Improving a nanobody against 30S ribosomal protein S2

A protein surface made of strands and loops poses a mixed chemical problem. Exposed backbone needs hydrogen-bond partners, nonpolar side chains favor cover from water, and charged groups need either solvent or an opposite charge. The site considered here, on 30S ribosomal protein S2, has all three features, and the binder is a 125-residue nanobody.

The target sequence, which may be one domain of the protein, is: MEAKFNRGDIVRILSNEVQPQYVGKIGRISKVYPSYSEKLGNSFVYRVNVGGKLLQGVACERDIELTNK

The starting nanobody is: DVQLVESGGGLVNPGGSLRLSCAASGRTISTYSVGWFRQAPGKEREFVVAIYGDVIAKDAVSLEGRFTISRDNAKNTVYLQINSLRPEDTAVYYCASPRGRRSTVYVDVSEYAYWGQGTLVTVSS

Co-folded model of the target and the binder:
């Protein structure tokens, strides 16, 4: 199973409950973690860097989108 | 006050299994991220696996298929099932929880505030 996003991908933040000030900002995927939930099964979650800062916690697929790809 | 107490560590042969427990008091663990970390001699504490709600995140390189996290809400306890134990799994295992309520899984040591004292797992060669 492949991750939808890879380390280095440039993404737009679509949602972030913990740090809503980053919604709409552009970030870079810094690391990809395998994930599991009963609803989605096997999937992936992501650490995101914005302007040199790692955002708190992980983002799910629904929280981000690729930009210019 | 929030307390986490790990148990279940011990000496095991390679290929064996252990179930570690993290009993929590002072908060309802089901509404917070809970992570398992380990620290081998001479190394930094490293992420193993974490759970928040129904979402699990794992370290990709070292843990595929051998480490399973689960939660028993009635007992306010999180478990780590470790199968197919190897000598390189020898470490002190810690459970942890963040300071405040959050809506995500945390994977870094710096994101956790409450730590148990740890439980030692030793895998003989």
């Amino acid at each position: 199973m492949e991750a939808k996003f890879n380390r280095g991908d440039i993404v737009r933040i679509l949602s972030n409950e913990v740090q809503p000030q980053y919604v709409g900002k552009i970030g870079r995927i810094s690391k990809v973690y395998p994930s599991y939930s009963e609803k989605l099964g096997n999937s992936f979650v992501y650490r995101v860097n914005v302007g040199g800062k790692l955002l708190q916690g992980v983002a799910c697929e629904r929280d981000i989108e690729l930009t210019n790809k | 006050d929030v307390q986490l107490v790990e148990s279940g560590g011990g000496l095991v042969n390679p290929g064996g299994s252990l179930r570690l427990s993290c009993a929590a008091s002072g908060r309802t663990i089901s509404t917070y991220s809970v992570g398992w970390f380990r620290q081998a001699p001479g190394k930094e504490r490293e992420f193993v696996v974490a759970i928040y709600g129904d979402v699990i995140a794992k370290d990709a390189v070292s843990l595929e298929g051998r480490f399973t996290i689960s939660r028993d809400n009635a007992k306010n306890t999180v478990y780590l099932q470790i199968n197919s134990l190897r000598p390189e799994d020898t470490a002190v295992y810690y459970c942890a929880s963040p300071r405040g309520r959050r809506s995500t899984v945390y994977v870094d040591v710096s994101e956790y505030a409450y730590w148990g004292q740890g439980t030692l797992v030793t895998v003989s060669s």

All structures and binding effects described here are computed predictions, and none has been measured. Residues are numbered sequentially along each chain, without an antibody numbering scheme.

In the starting model, the nanobody holds the target mainly with two loops, CDR2 and CDR3. In CDR2, Ile56 and Lys58 pair their backbones with the target's Tyr36 and Pro34, while Asp59 forms a salt bridge with the target's Lys31. CDR3 lies against the target's Glu17, Val18 and the stretch from Gln56 to Val58, and its Asp108 and Glu111 form salt bridges with the target's Arg47. The target's Tyr33 is contacted by both Val107 of CDR3 and Phe47 of the framework. Each variant is made from the best design so far and compared with it.

1. Changing valine 55 to leucine in CDR2 gives a predicted gain. Valine only grazes the target's Ser35, Tyr36 and Ser37, whereas leucine, one carbon longer, packs against the target's Val45. The nanobody's Ile56 loses a backbone hydrogen bond to Ser35, but the new nonpolar contact appears to outweigh it. Leu55 is carried forward.

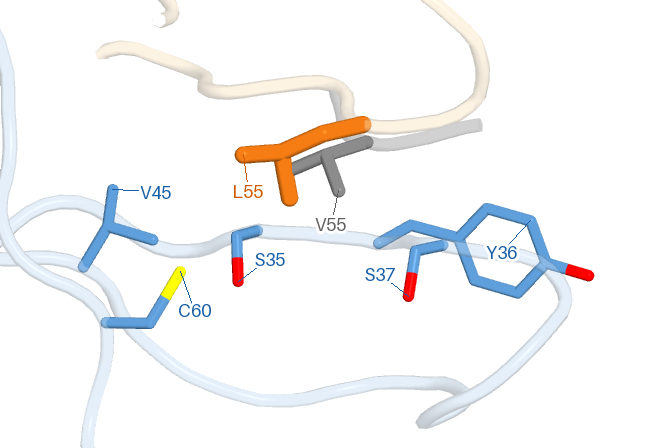
Valine 55 to leucine near the target's Ser35, Tyr36, Ser37 and Val45, with the old side chain in gray, the new one in orange and target residues in blue. The close-ups each come from a single predicted structure, whose polar contacts are dashed; the text follows the consensus of the predictions, so the two can differ.

2. With lysine 58 changed to phenylalanine in CDR2, the nanobody is predicted to bind better. Both residues make the same backbone hydrogen bond with the target's Pro34. Nearby, the nanobody's Val61 replaces Ala60 in packing against that proline. A ring may suit these surroundings better than a flexible, charged chain, although the contacts show no new packing by the ring itself. Phe58 is kept.

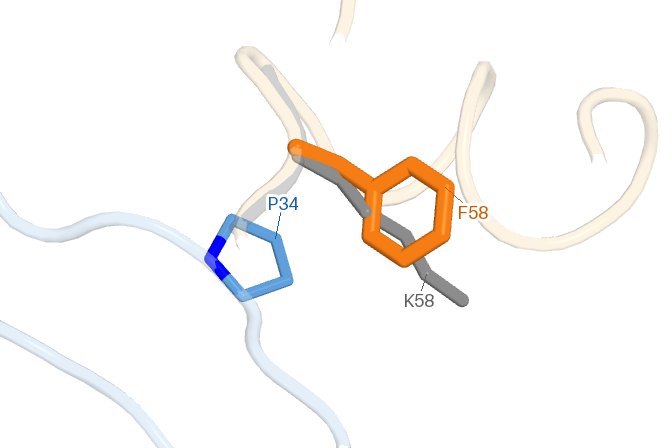
Lysine 58 to phenylalanine beside the target's Pro34.

3. Substituting aspartate 54 to leucine in CDR2 makes a poorer predicted binder. Aspartate lies at the fringe of the target's Tyr36 to Lys39, and leucine makes similarly faint contact. Elsewhere, the nanobody's Ser103 loses its hydrogen bond to the target's Glu17. A nonpolar side chain probably has little to bury along this polar edge, so Asp54 stays.

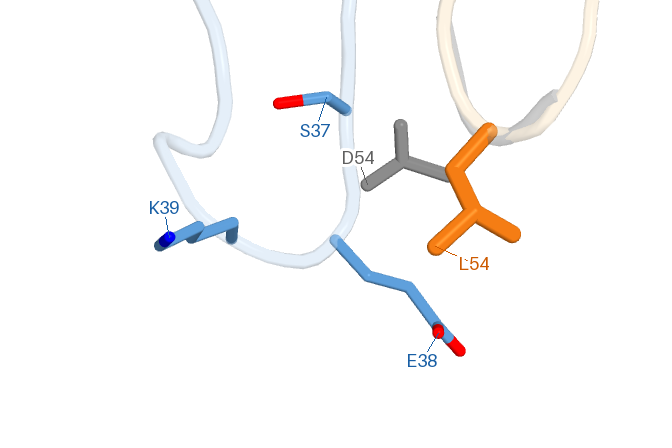
Aspartate 54 to leucine near the target's Ser37, Glu38 and Lys39.

4. Valine 107 to asparagine, in CDR3, brings a large predicted loss. Valine rests against the target's Tyr33 and Val58, a nonpolar setting that would offer an amide few hydrogen-bond partners. The variant yields no reliable bound structure, so its contacts cannot be described. The result suggests that this hydrophobic packing helps anchor the complex, and Val107 is retained.

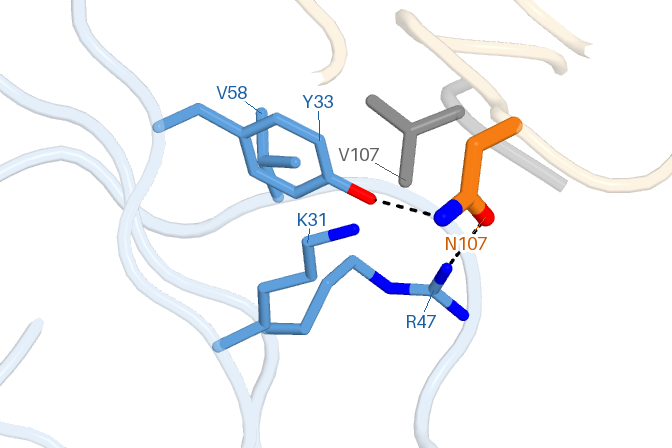
Valine 107 to asparagine among the target's Lys31, Tyr33, Arg47 and Val58.

5. The next variant combines aspartate 59 to valine in CDR2 with tyrosine 106 to valine in CDR3, and it is predicted to bind far worse. Asp59 supplies the salt bridge to the target's Lys31, and Tyr106 covers the target's Gln56 and Gly57. Valine has neither the charge of the first nor the broad face of the second. The model cannot place this variant on the target with confidence, and either substitution or both could be responsible. Neither is adopted.

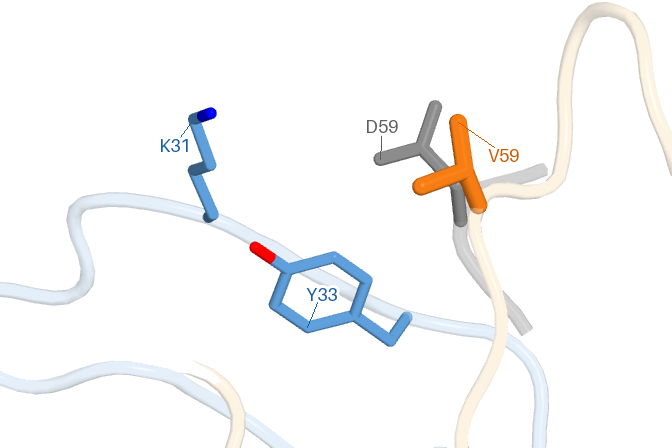
Aspartate 59 to valine near the target's Lys31 and Tyr33.

6. Changing leucine 55 to histidine is inferior by the score. Histidine packs against the target's Ser37 in place of Val45, and the nanobody's Ile56 regains its backbone hydrogen bond to the target's Ser35. These contacts apparently do not compensate for leaving Val45. Chemistry seems to matter here as well as size, since the polar ring is large enough to touch the target but settles elsewhere. Leu55 remains.

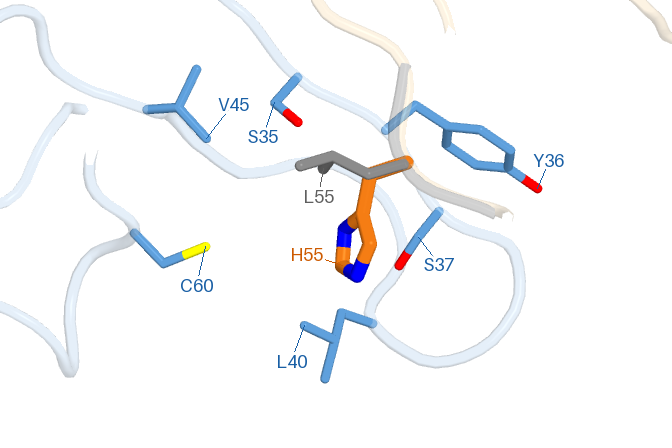
Leucine 55 to histidine near the target's Ser35, Tyr36, Ser37 and Val45.

7. Alanine 57 to tryptophan in CDR2, together with arginine 102 to proline in CDR3, gives a predicted loss. Alanine just brushes the target's Pro34, Ser35 and Val45, while tryptophan packs on Ser35. Arg102 skims the target's Gln56 in the current model, and proline makes no steady contact. The nanobody's Val105 gains packing on the target's Val58, but the contact from Leu55 to Val45 and the hydrogen bond from Ser103 to Glu17 both disappear. Tryptophan may crowd its neighbor, or proline may distort CDR3, and the pair cannot tell us which. Both are discarded.

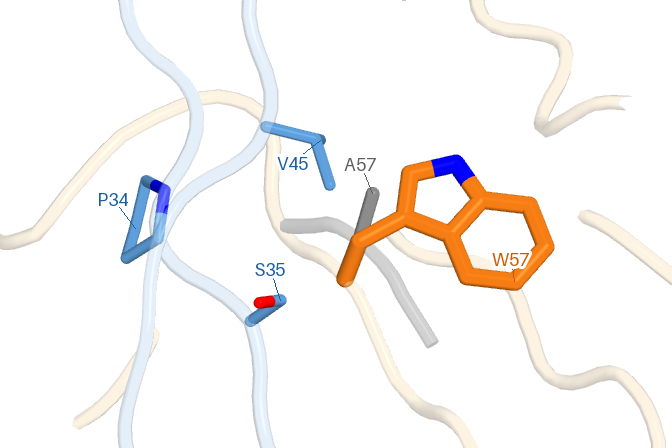
Alanine 57 to tryptophan near the target's Pro34, Ser35 and Val45.

8. With isoleucine 56 changed to glutamate in CDR2, the design is a much poorer predicted binder. Glutamate keeps the backbone pairing with the target's Tyr36, packs against that residue and adds a backbone hydrogen bond to the target's Ser35. However, the nanobody's Leu55 comes away from the target's Val45. Replacing a branched hydrophobic residue with a charged one may shift the loop or carry a cost in shedding water. Extra contacts at the substituted position clearly do not guarantee a predicted gain, and Ile56 stays.

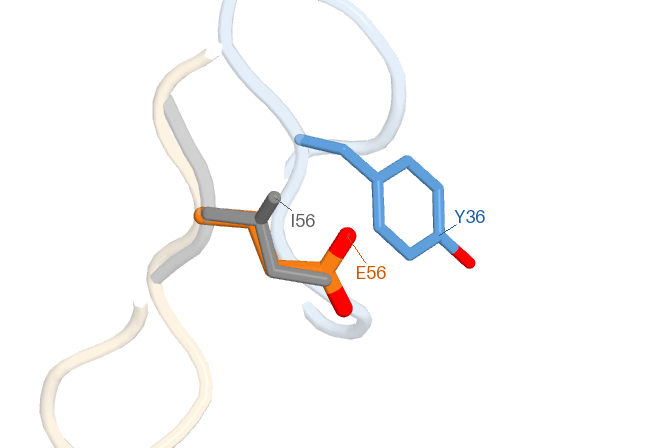
Isoleucine 56 to glutamate beside the target's Tyr36.

9. Alanine 57 to valine is superior by the score. Where alanine hardly reaches the target, valine packs against both Tyr33 and Val45. The nanobody's Phe58 also gains packing on the target's Pro34, while Thr104 loses packing on the target's Gly57. Two added methyl groups appear to fill a small nonpolar gap, and unlike the variant containing tryptophan, this one leaves Leu55 in contact with Val45. Val57 joins the best design so far.

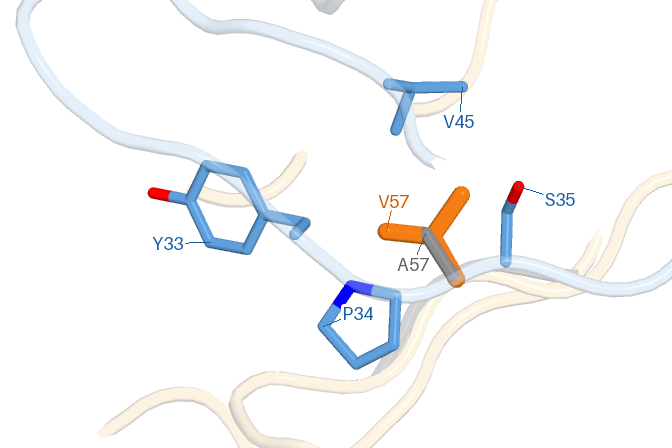
Alanine 57 to valine among the target's Tyr33, Pro34, Ser35 and Val45.

10. Two CDR3 substitutions, arginine 102 to serine and tyrosine 112 to methionine, together produce a predicted gain. Arg102, which now packs on the target's Val18, gives way to a serine with no steady target contact, and position 112 has none before or after. The nanobody's Thr104 trades packing on Val18 for packing on the target's Gly57, and Ser103 loses its hydrogen bond to the target's Glu17. These contacts do not explain the improvement, and neither substitution can be credited alone. Both are carried forward.

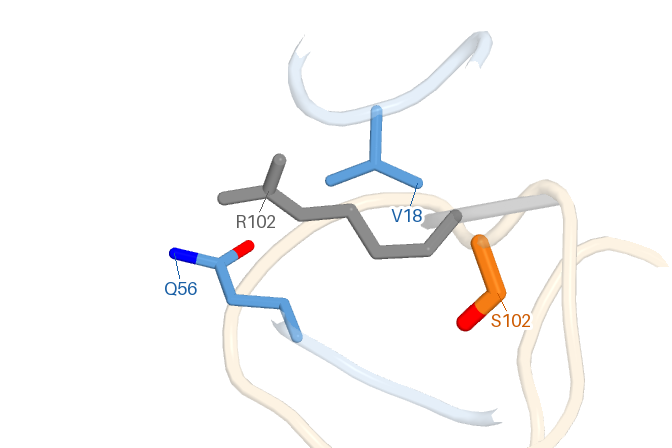
Arginine 102 to serine near the target's Val18 and Gln56.

11. Changing aspartate 54 to glutamate leaves predicted binding about the same. The longer side chain keeps the negative charge and still only grazes the target, at Tyr36 and Ser37. Taken with the leucine result, this suggests that polarity or charge matters more than exact length at this edge. Asp54 is retained.

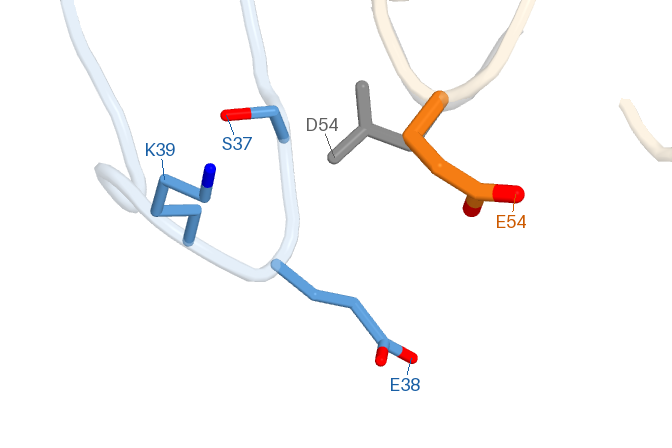
Aspartate 54 to glutamate near the target's Ser37, Glu38 and Lys39.

12. Leucine 55 to proline, paired with phenylalanine 58 to tyrosine, is far inferior by the score. Proline gives up the packing on the target's Val45 and makes only glancing contact with Ser35 to Ser37. Tyrosine preserves the backbone bond to the target's Pro34, and the nanobody's Asp54 gains a hydrogen bond to Ser37. Proline, which is short and restricts the backbone, is the likelier cause, though this variant alone cannot separate the two. The pair is not kept.

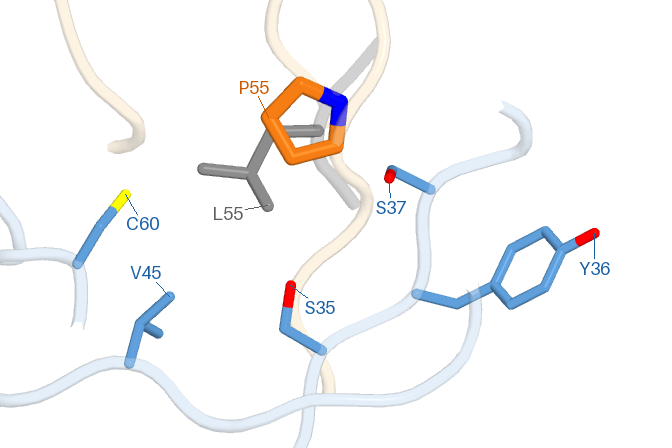
Leucine 55 to proline near the target's Ser35, Tyr36, Ser37 and Val45.

13. A variant with phenylalanine 58 to arginine in CDR2 and valine 105 to threonine in CDR3 is predicted to bind worse. The two positions keep their backbone hydrogen bonds, to the target's Pro34 and Val58 respectively. Yet the nanobody's Leu55 loses its packing on Val45, and Val61 loses its packing on Pro34. A positive charge at 58 being unfavorable would fit the earlier lysine result, but the more polar threonine may also contribute. The best design so far is unchanged.

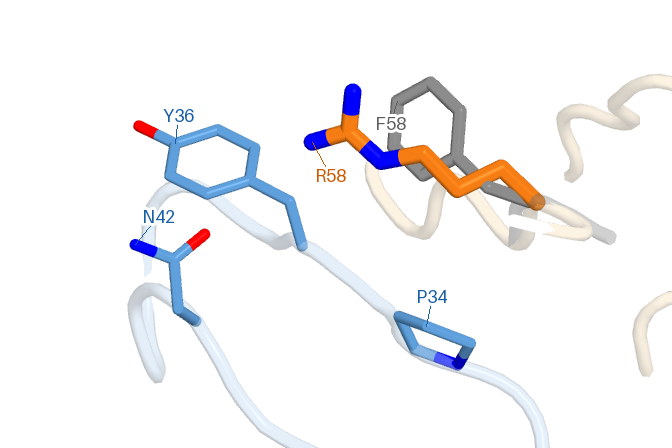
Phenylalanine 58 to arginine near the target's Pro34, Tyr36 and Asn42.

14. Leucine 55 to glycine causes a large predicted loss. With no side chain, the residue cannot reach the target's Val45 and scarcely meets Tyr36 and Ser37. The nanobody's Val61 also lets go of the target's Pro34. Glycine probably both empties a nonpolar space and loosens the loop, so Leu55 stays.

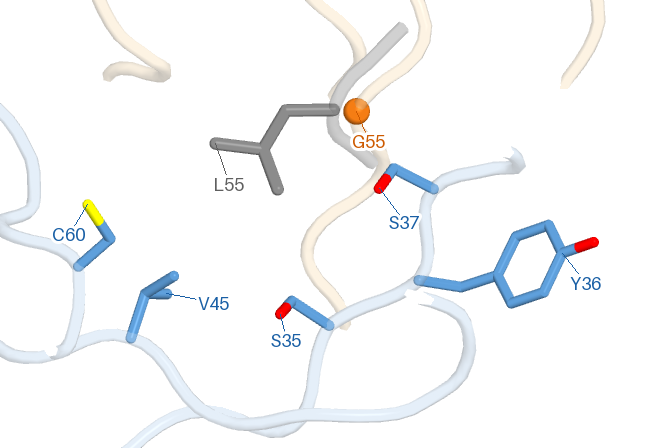
Leucine 55 to glycine near the target's Ser35, Tyr36, Ser37 and Val45.

15. Phenylalanine 58 to tyrosine, now on its own, is about level by the score. The backbone bond to the target's Pro34 persists, and the added hydroxyl brings no new contact. Either aromatic ring appears acceptable, which points to proline as the main source of the predicted loss in variant 12. Phe58 remains.

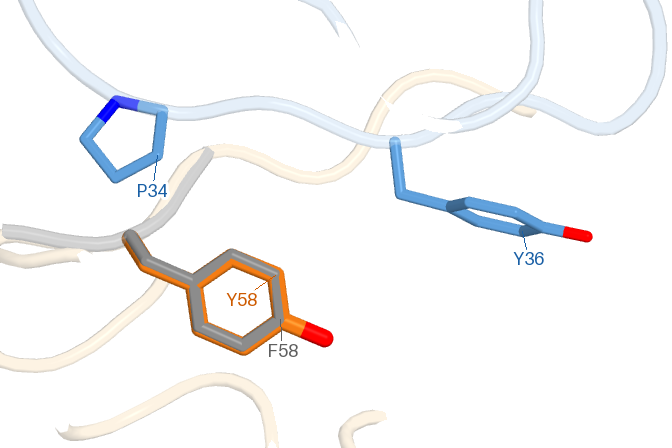
Phenylalanine 58 to tyrosine beside the target's Pro34 and Tyr36.

16. Leucine 55 to valine with phenylalanine 58 to lysine restores two starting residues and makes a poorer predicted binder. Valine falls short of the target's Val45. Lysine keeps the backbone bond to the target's Pro34, but the nanobody's Val61 no longer packs there. The first two substitutions therefore still seem useful, as a pair, alongside the later ones, and they stay in place.

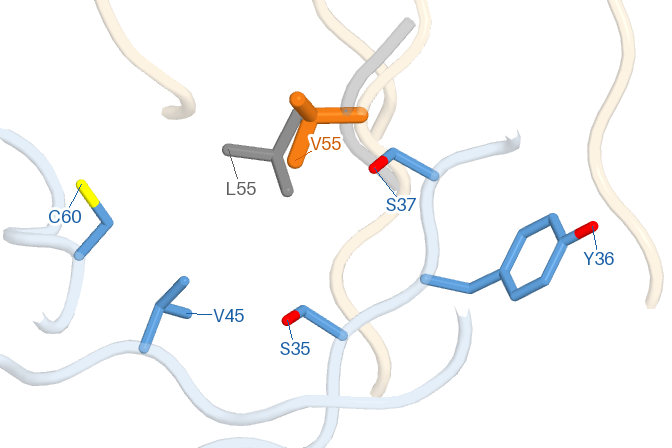
Leucine 55 to valine near the target's Ser35, Tyr36, Ser37 and Val45.

17. Aspartate 108 to leucine, in CDR3, gives no clear predicted gain or loss. The salt bridge with the target's Arg47 is replaced by packing against the same residue, while the nanobody's Val107 loses its own packing on Arg47. Arginine has a hydrocarbon stem and a flat face that leucine can lie against, and the nanobody's Glu111 still provides a countercharge, which may explain the tolerance. Asp108 is kept.

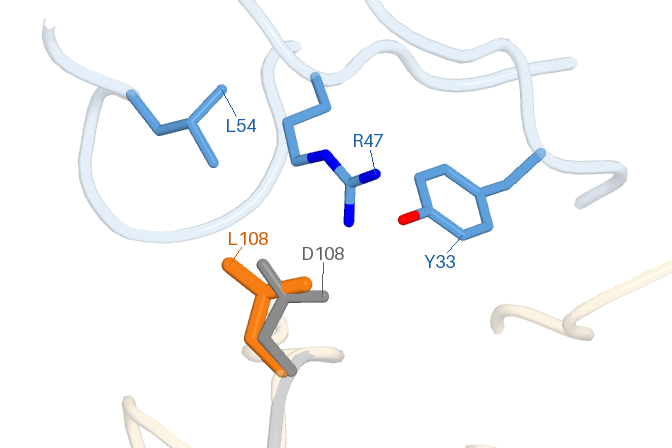
Aspartate 108 to leucine near the target's Tyr33, Arg47 and Leu54.

18. With tyrosine 106 changed to leucine, the nanobody is predicted to bind about as well as before. Leucine keeps the packing on the target's Gln56 and gives up that on Gly57, so an aromatic ring seems unnecessary here. This shifts suspicion for variant 5 toward the loss of Asp59, although valine at 106 is smaller than leucine and is never tested alone. Tyr106 stays.

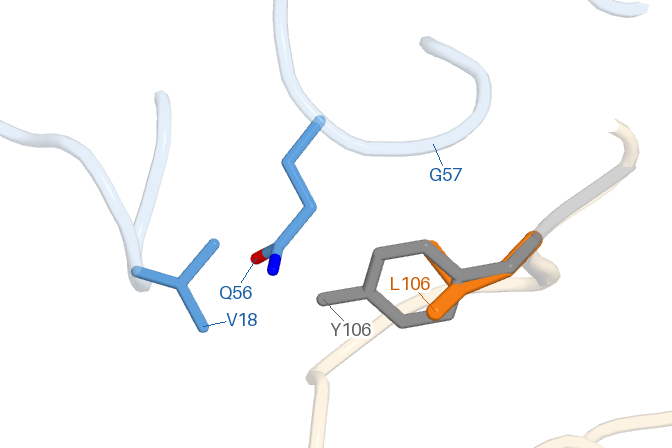
Tyrosine 106 to leucine near the target's Val18, Gln56 and Gly57.

The best design overall is variant 10, which carries valine 55 to leucine, alanine 57 to valine, lysine 58 to phenylalanine, arginine 102 to serine and tyrosine 112 to methionine. It is predicted to bind far better than the starting nanobody, and its interface is modelled with confidence.

Its sequence is: DVQLVESGGGLVNPGGSLRLSCAASGRTISTYSVGWFRQAPGKEREFVVAIYGDLIVFDAVSLEGRFTISRDNAKNTVYLQINSLRPEDTAVYYCASPRGRSSTVYVDVSEMAYWGQGTLVTVSS

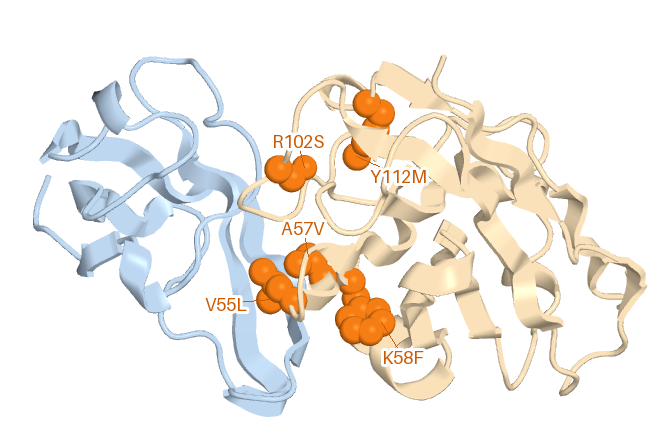
The whole final complex, with the target in pale blue, the nanobody in pale orange and the side chains that differ from the start as orange spheres.

For this target, the predictions favor a binder that pairs with exposed backbone and fits nonpolar side chains closely around Tyr33, Pro34 and Val45. In the nanobody's CDR2, that means leucine at 55 to reach the target's Val45, isoleucine at 56, a compact valine at 57 against Tyr33 and Val45, and an aromatic ring at 58. In CDR3, Val107 supplies hydrophobic packing on the target's Tyr33 and Val58, while Thr104 and Val105 hydrogen-bond to the backbone of Val58. The nanobody's Asp59 and Glu111 answer the target's Lys31 and Arg47, although neither is tested in isolation.

There is more latitude at the nanobody's position 54, which accepts either acidic residue, and at 106 and 108, which each accept leucine. The predictions disfavor short side chains or histidine at 55, glutamate at 56, asparagine at 107 and leucine at 54. With less certainty, they also argue against a very bulky residue at 57, a positive charge at 58 and removal of the acid at 59.